Client: My target is an AlpA family transcriptional regulator from Pseudomonadota: MAQRTDTSTIPDALKNFDSLPDSANVRQSVVQGLVGCSAATVWRMVKRGSLPAPRKLSERVTTWNVGELRKALAE

The starting binder is this nanobody: QVQLQESGGGLVQAGGSLRLSCKASGISSRILRTTWYRQAPGKERELVALILGSGSTETVDSVKGRFTISRDNVQNTVYLEMNNLKPEDTAVYYCNALLSEGLRQYWGQGTQVTVSS

Co-folded model of the target and the binder:
């Protein structure tokens, strides 16, 4: 049975996630892609502690640390 | 090659229960998260529940308290236990897994759940 979805449907930042250092930061769209959920679910998971809290690079730029995201996905 | 196979769907009366399975085979890297989505006719596909590699879970409000997601790492199977089913739960249910190698997503073919009143 043919695969219906490939990596081309993932945001460009997500495509490169494996190569990012733990010190890097990514925006919400990458977090949504990693988790497979809506923005609302991302924020719910942050509130519950299932995802790390974001960092504000500026008043308008909210990011997540790559190392913290990897830890949240690890078993 | 990585394959996901959903099973456990079917026809059930309102108030009934079903347990869906998503079995992964051909796994060559860690599964970072598994999600269940559903799509009813004429509607957009929506998230139902997810489980991260860490074991953390999330369910959407419309099914919270009724649906439970869980994982068996020995059998590489993720379950969606659905209780107190309602006609509005009628949909095709799909599982999706994100694997660490290349951050590739894999989809199952879907399993139909039909809840009659």
């Amino acid at each position: 049975m043919a695969q219906r979805t490939d990596t081309s449907t993932i945001p460009d930042a997500l495509k490169n996630f494996d190569s990012l250092p733990d010190s890097a930061n990514v925006r919400q769209s990458v977090v949504q892609g990693l988790v497979g959920c809506s923005a609302a679910t991302v924020w719910r998971m942050v509130k519950r502690g299932s995802l790390p809290a974001p960092r504000k690079l500026s008043e308008r730029v909210t990011t997540w640390n790559v190392g913290e995201l990897r830890k949240a996905l690890a078993e | 090659q990585v394959q996901l196979q959903e099973s456990g769907g079917g026809l059930v009366q309102a108030g009934g229960s079903l347990r869906l399975s998503c079995k992964a085979s051909g796994i060559s890297s860690r599964i970072l998260r598994t999600t269940w989505y559903r799509q009813a006719p004429g509607k957009e596909r929506e998230l139902v529940a997810l489980i991260l590699g860490s074991g953390s879970t999330e369910t959407v409000d419309s099914v919270k308290g009724r649906f439970t997601i869980s994982r068996d790492n020995v059998q590489n199977t993720v379950y969606l236990e659905m209780n107190n089913l309602k006609p509005e739960d009628t949909a095709v249910y799909y599982c999706n897994a994100l694997l660490s190698e290349g951050l590739r997503q894999y989809w199952g073919q879907g399993t139909q759940v039909t809840v009659s009143s």

Numbering sequentially along each chain, how does it sit?

Consultant: All structures and binding outcomes here are computed estimates, not measurements. In the binder's CDR1, R33 hydrogen-bonds to the backbone of target G33, L34 and V35, while L32 rests against target L73. In CDR2, L50 and L52 cover target M45, with L50 also reaching target V35. Binder G53 and S54 hydrogen-bond to the backbone near the target's C-terminus, and E58 forms salt bridges with target R44 and R48. In CDR3, L98 meets target L34, and L103 lies against target L14 and F17. This design is our reference until another ranks better.

Client: What does the first step, R33H/E58K/Y106Q, do?

Consultant: It is predicted to bind far worse, with no reliable placement on the target. Histidine probably cannot reproduce R33's hydrogen bonds, and K58 would bring positive charge toward target R44 and R48, where glutamate forms salt bridges. Binder Y106 has no steady contact to lose.

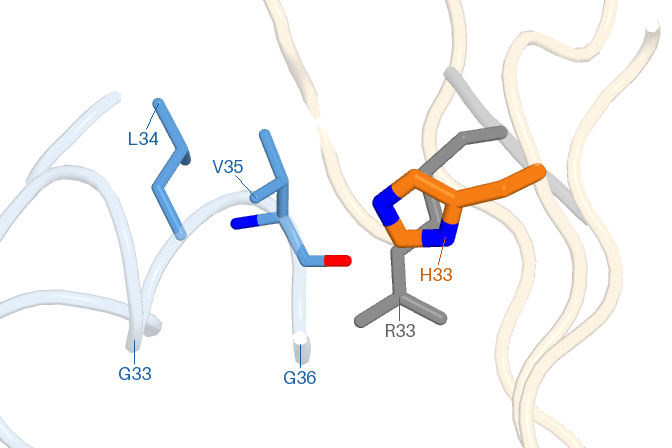
R33H near target G33, L34, V35 and G36, with the old side chain gray, the new one orange and target residues blue. Here and below, any dashes link polar atoms that lie close in one sampled model; the text counts only contacts that most of the models share.

Client: How about L52K/S54D/G102P?

Consultant: The predicted effect is strongly negative, and the binding geometry is uncertain. Lysine puts a charge where L52 covers target M45, and aspartate may sit poorly by the backbone of target A72 and L73. Proline could distort the backbone that G102 uses to bond with target D18.

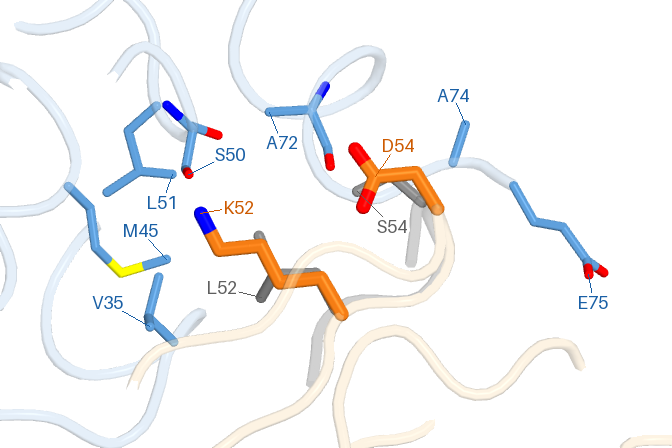
L52K and S54D laid onto the earlier pose, near target V35, M45, A72 and A74.

Client: And S54G/L103I/Q105E?

Consultant: This ranks better. Binder G54 makes backbone hydrogen bonds with target A72 and A74, replacing serine's bonds to A72 and L73, while binder G53 loses its bond to target L73. Glycine's flexibility may permit that shift. Binder I103 keeps target L14 and F17 and adds K15 and D18, and E105 settles against target I10, which glutamine only grazes. Binder L52 also gains target V35, and S56 gains target S50. No single replacement can take the credit, and all three enter the new reference.

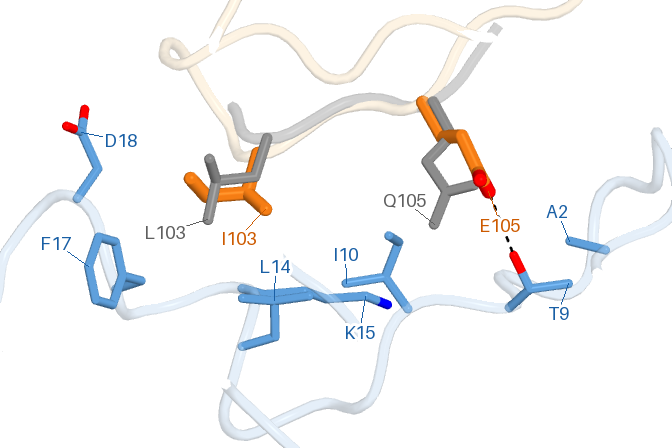
L103I and Q105E with target I10, L14, K15, F17 and D18.

Client: From there, what does L32G/L50M/G53F give?

Consultant: It is predicted to weaken binding greatly, and no dependable complex emerges. Glycine removes the side chain touching target L73, and methionine changes the fit against target V35 and M45. Phenylalanine may crowd the target's C-terminal stretch, which binder G53 only skims.

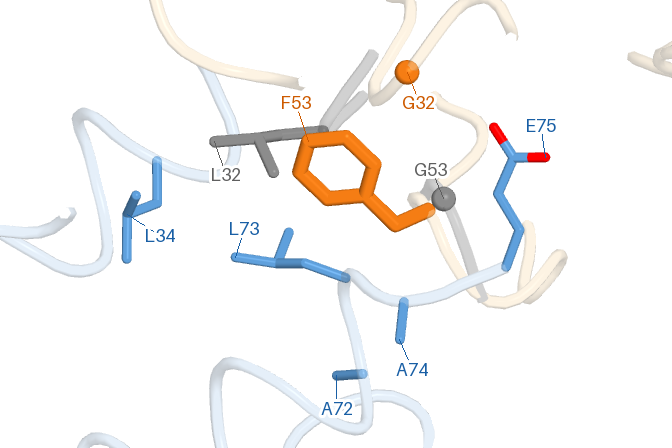
G53F and L32G laid onto the earlier pose, near target L34 and A72 through E75.

Client: What about L32I/G54Y/T59P?

Consultant: That ranks far worse, with its position unresolved. Tyrosine may disfavor the backbone shape that lets G54 bond to target A72 and A74, and isoleucine could fit target L73 differently. Binder T59 has no steady contact, though proline could strain CDR2.

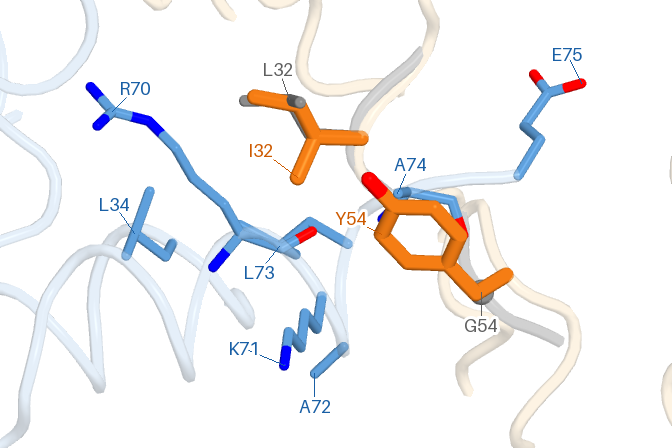
G54Y and L32I laid onto the earlier pose, beside target L34 and R70 through E75.

Client: How does L52V/S56P/E105R fare?

Consultant: Predicted binding is much worse, and the new contacts are unclear. Valine may fall short of target V35 and M45, which L52 reaches. Proline constrains the loop beside target S50, and arginine reverses the charge of the residue lying against target I10.

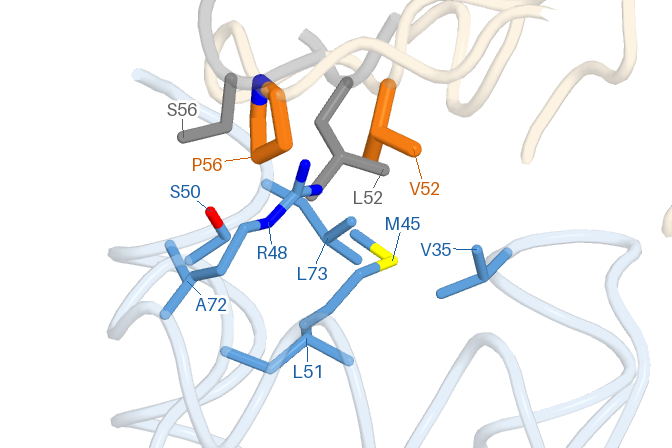
L52V and S56P near target V35, M45 and S50.

Client: Suppose the step is L52N/I103P/E105Q?

Consultant: The predicted effect is large and negative, leaving no trustworthy pose. Polar asparagine is a poor match for target V35 and M45, and proline probably disrupts I103's fit around target L14 and F17. E105Q restores the starting residue near target I10.

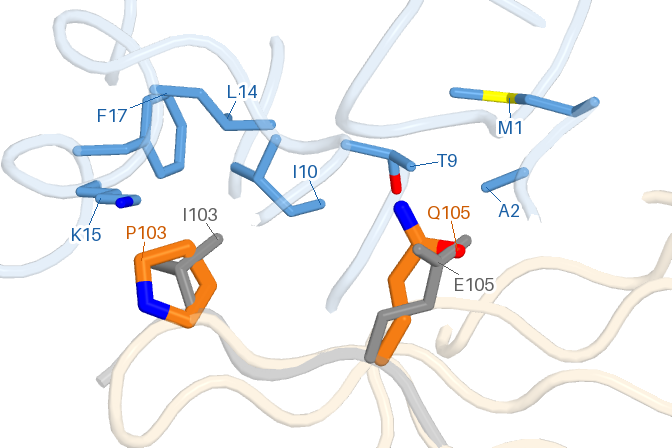
I103P and E105Q laid onto the earlier pose, near target I10, L14, K15 and F17.

Client: What happens with L32F/G54R/S56Y?

Consultant: It ranks far worse, although it still docks in the model. Binder F32 keeps target L73 and adds F17, and Y56 stays against target S50. Binder R54 leans on target A72 and bonds to the L73 backbone, replacing glycine's bonds to A72 and A74. That rearrangement may cost more than the added bulk returns.

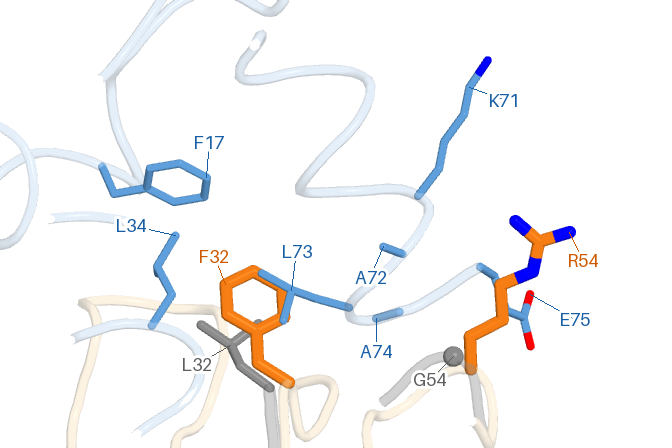
G54R and L32F with target F17, A72, L73 and A74.

Client: And G53S/L98F/E105D?

Consultant: This is predicted to bind much worse, without a settled orientation. Phenylalanine may be too large for L98's place against target L34, and aspartate may be too short to reach target I10. Serine adds a side chain where binder G53 passes close to the target's C-terminus.

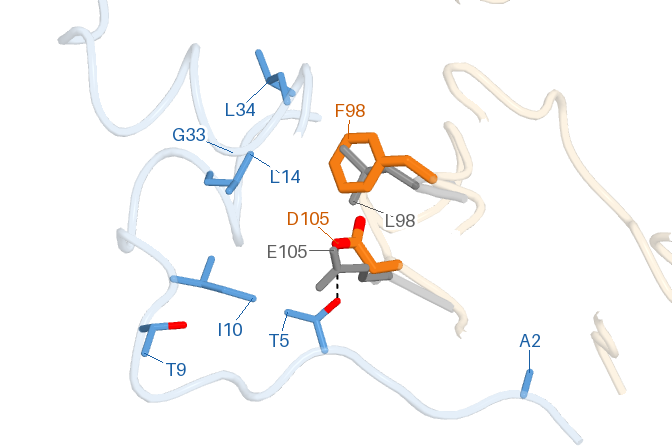
E105D and L98F near target I10, L14, G33 and L34.

Client: Where does L32I/R33G/S100T land?

Consultant: It ranks far worse and cannot be placed reliably. Deleting the arginine side chain that meets target G33 through V35 is a plausible cause. However, isoleucine also reshapes the residue touching target L73, and threonine replaces a serine that brushes target D18.

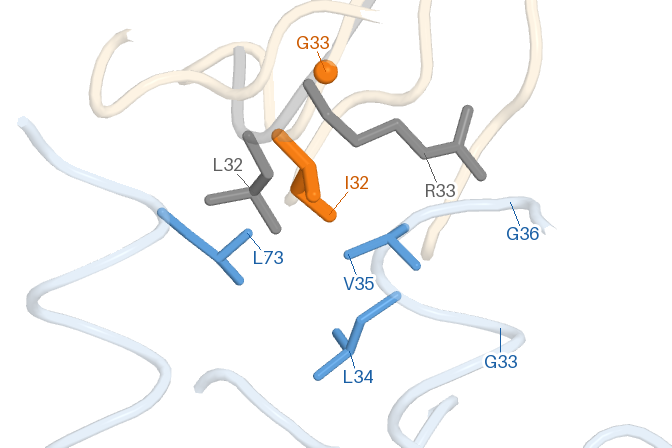
R33G and L32I beside target G33 through G36 and L73.

Client: What is expected of R33S/G53Y/T59A?

Consultant: It is predicted to weaken binding sharply, with no clear docking arrangement. Serine can hydrogen-bond but probably lacks R33's reach to the target backbone, and tyrosine may crowd target A72 through E75. Binder T59 has no lasting contact to give up.

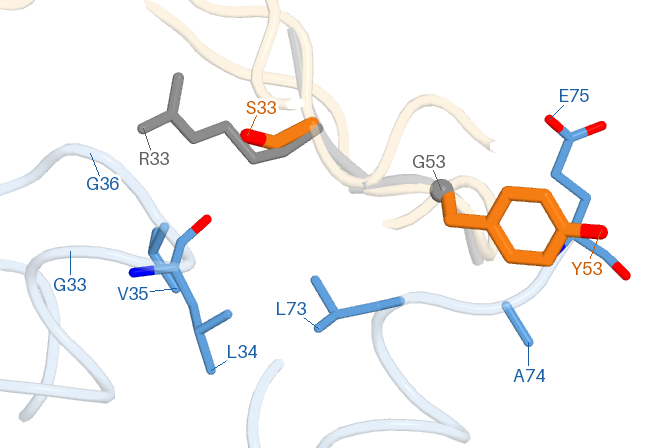
R33S and G53Y laid onto the earlier pose, near target G33 through G36 and L73 through E75.

Client: How about I31T/L50Y/G54S?

Consultant: The predicted effect is strongly negative, and the complex is poorly defined. Tyrosine brings bulk and a hydroxyl to L50's hydrophobic site on target V35 and M45. Restoring serine may undo G54's bonding pattern with target A72 and A74. Binder I31 makes no consistent contact.

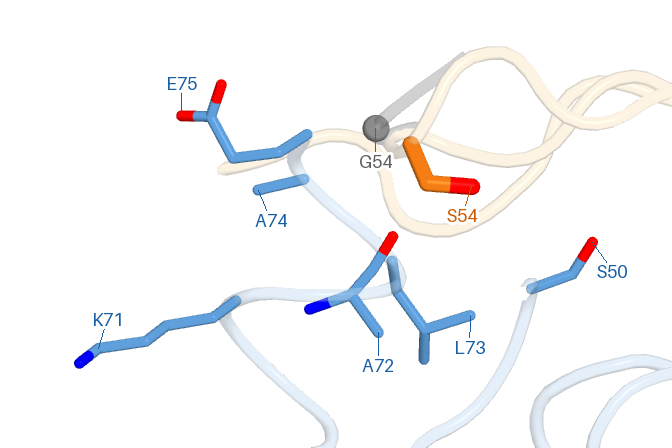
G54S near target S50 and K71 through E75.

Client: And R33H/L50R/E58W?

Consultant: That is predicted to bind far worse, with no credible placement. Arginine would put a charge against target V35 and M45, while tryptophan cannot form E58's salt bridges with target R44 and R48. Histidine again threatens R33's hydrogen bonds.

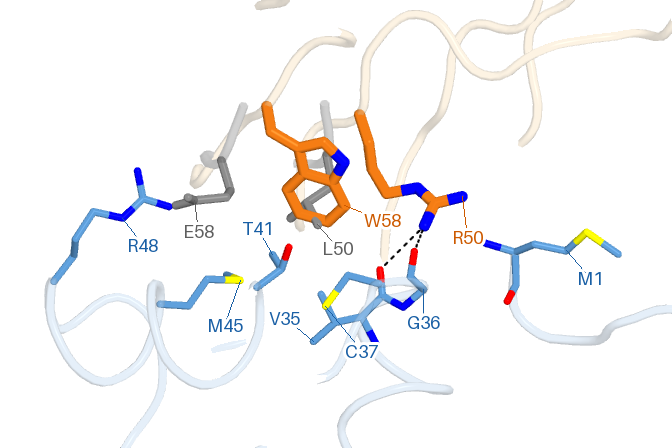
E58W and L50R with target V35, T41, M45 and R48.

Client: What does R33L/G54T/E105L do?

Consultant: It ranks much worse, and its contacts remain uncertain. Leucine's side chain cannot donate R33's hydrogen bonds, and branched threonine may resist G54's conformation beside target A72 and A74. Binder L105 could suit target I10 in principle, but its own effect cannot be separated out.

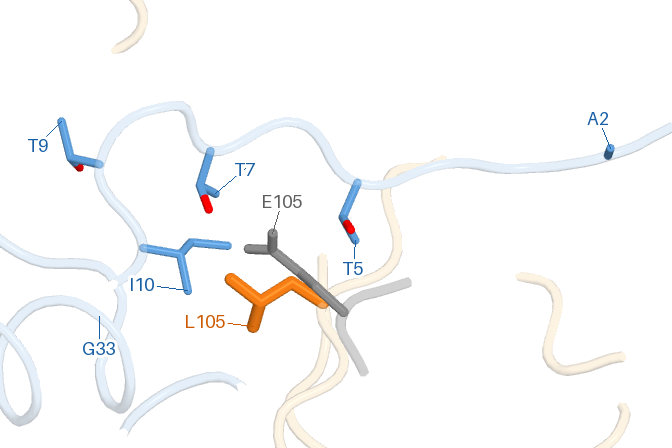
E105L near target T5, T7, T9 and I10.

Client: How does L32V/S56P/I103L compare?

Consultant: Predicted binding is far worse, though a pose persists. Binder V32 still touches target L73, P56 keeps target S50, and L52 gains target L73. But binder L103 holds only target F17, losing L14, K15 and D18, and E105 leaves target I10. The reduced CDR3 contact may explain the drop.

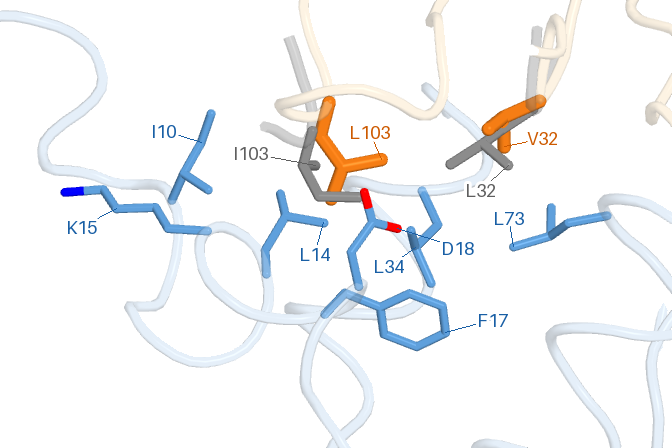
I103L and L32V with target L14, K15, F17, D18 and L73.

Client: What about R30P/S56A/E101R?

Consultant: This step is predicted to strengthen binding. Binder position 30 has no steady contact before or after, A56 rests on target S50 as serine does, and R101 only brushes target D18, like glutamate. The backbone hydrogen bond from binder G102 to target D18, seen in the starting design, returns. Positive charge near that aspartate may help, and proline may steady CDR1, but the contacts explain little. All three replacements join the reference.

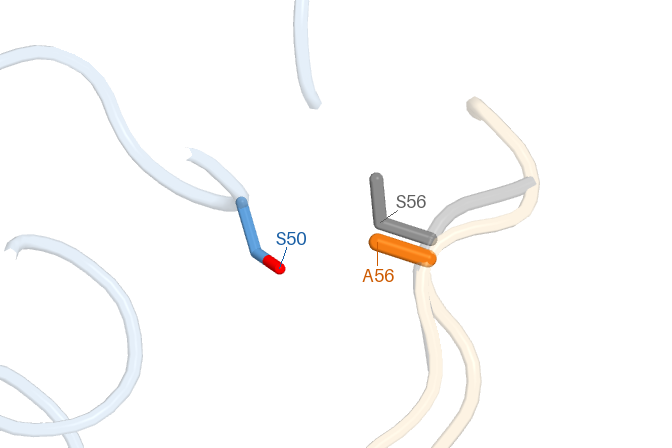
S56A beside target S50.

Client: From that reference, what does R33H/L50F/G53R give?

Consultant: It ranks far worse, with no convincing fit. Histidine probably loses R33's bonds to the target backbone, phenylalanine may overfill L50's site on target V35 and M45, and arginine may crowd the target's C-terminus.

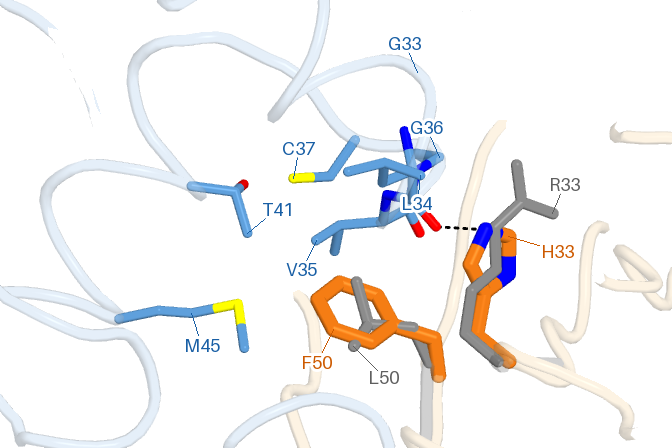
R33H and L50F near target G33 through C37 and M45.

Client: And L32I/L98N/G102L?

Consultant: The predicted effect is heavily negative, and the pose is in doubt. Asparagine gives up L98's hydrophobic match with target L34, leucine may disturb G102's bond to target D18, and isoleucine alters the shape facing target L73.

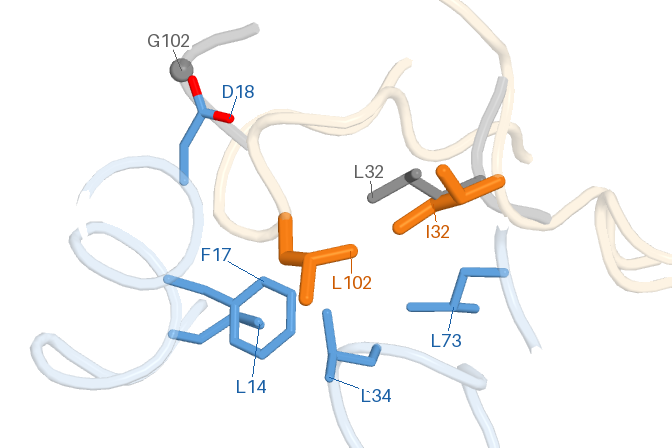
G102L and L32I laid onto the earlier pose, near target F17, D18 and L73.

Client: How does R33F/G53I/E58N fare?

Consultant: It is predicted to bind much worse, with no well-supported arrangement. Phenylalanine lacks R33's hydrogen-bond donors, and neutral asparagine cannot form salt bridges with target R44 and R48. Isoleucine adds bulk beside target A72 through E75.

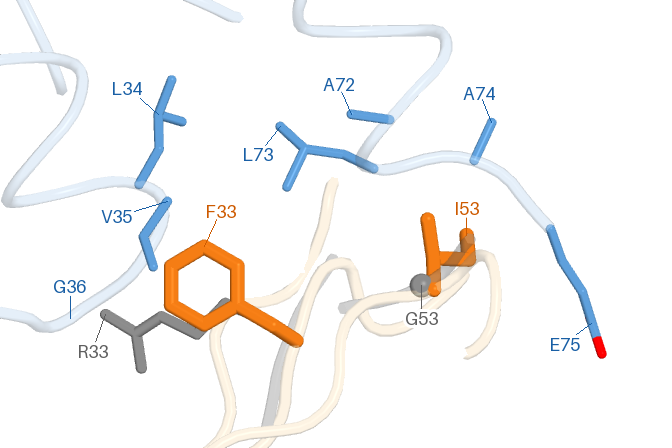
R33F and G53I laid onto the earlier pose, near target L34, V35 and A72 through E75.

Client: Which design ranks best overall?

Consultant: The one carrying R30P/S54G/S56A/E101R/L103I/Q105E. It is predicted to bind far better than the start, with a confidently modelled interface. Its sequence is: QVQLQESGGGLVQAGGSLRLSCKASGISSPILRTTWYRQAPGKERELVALILGGGATETVDSVKGRFTISRDNVQNTVYLEMNNLKPEDTAVYYCNALLSRGIREYWGQGTQVTVSS

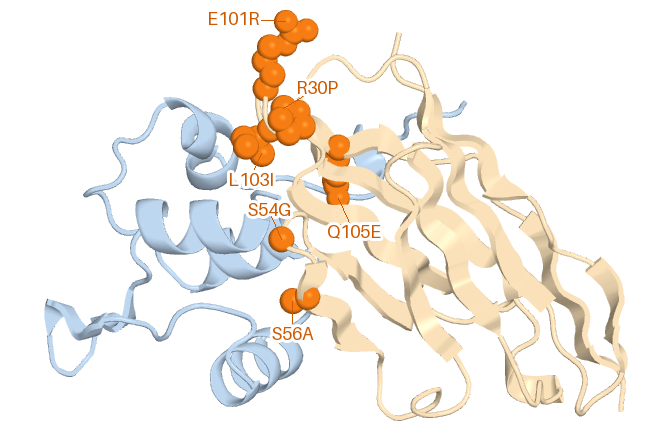
The whole final complex, with the target pale blue, the binder pale orange and side chains that differ from the start as orange spheres.

Client: So what does this target want from a binder?

Consultant: Replacements always come in groups here, so each preference is an inference. The predictions favor a hydrophobic center of leucines: binder L50 and L52 on target V35 and M45, L32 on target L73, and L98 on target L34. Around it, they favor a long hydrogen-bond donor, R33, for the backbone of target G33 through V35, and an acidic E58 for target R44 and R48. Binder framework residues Y37 and L47 meet target G36 and C37, though no step tests them.

In CDR2, the predictions favor glycines at 53 and 54, letting the binder's backbone pair with target A72 and A74, and a small residue at 56 beside target S50. In CDR3, they favor G102 by target D18, I103 across target L14, K15, F17 and D18, and E105 against target I10.

They argue against replacing binder R33, removing the negative charge at 58, adding bulk at 53 or 54, or putting polar or aromatic side chains in the leucine positions. Even conservative changes to those leucines appear only in designs that rank far worse, suggesting that shape matters as well as hydrophobicity.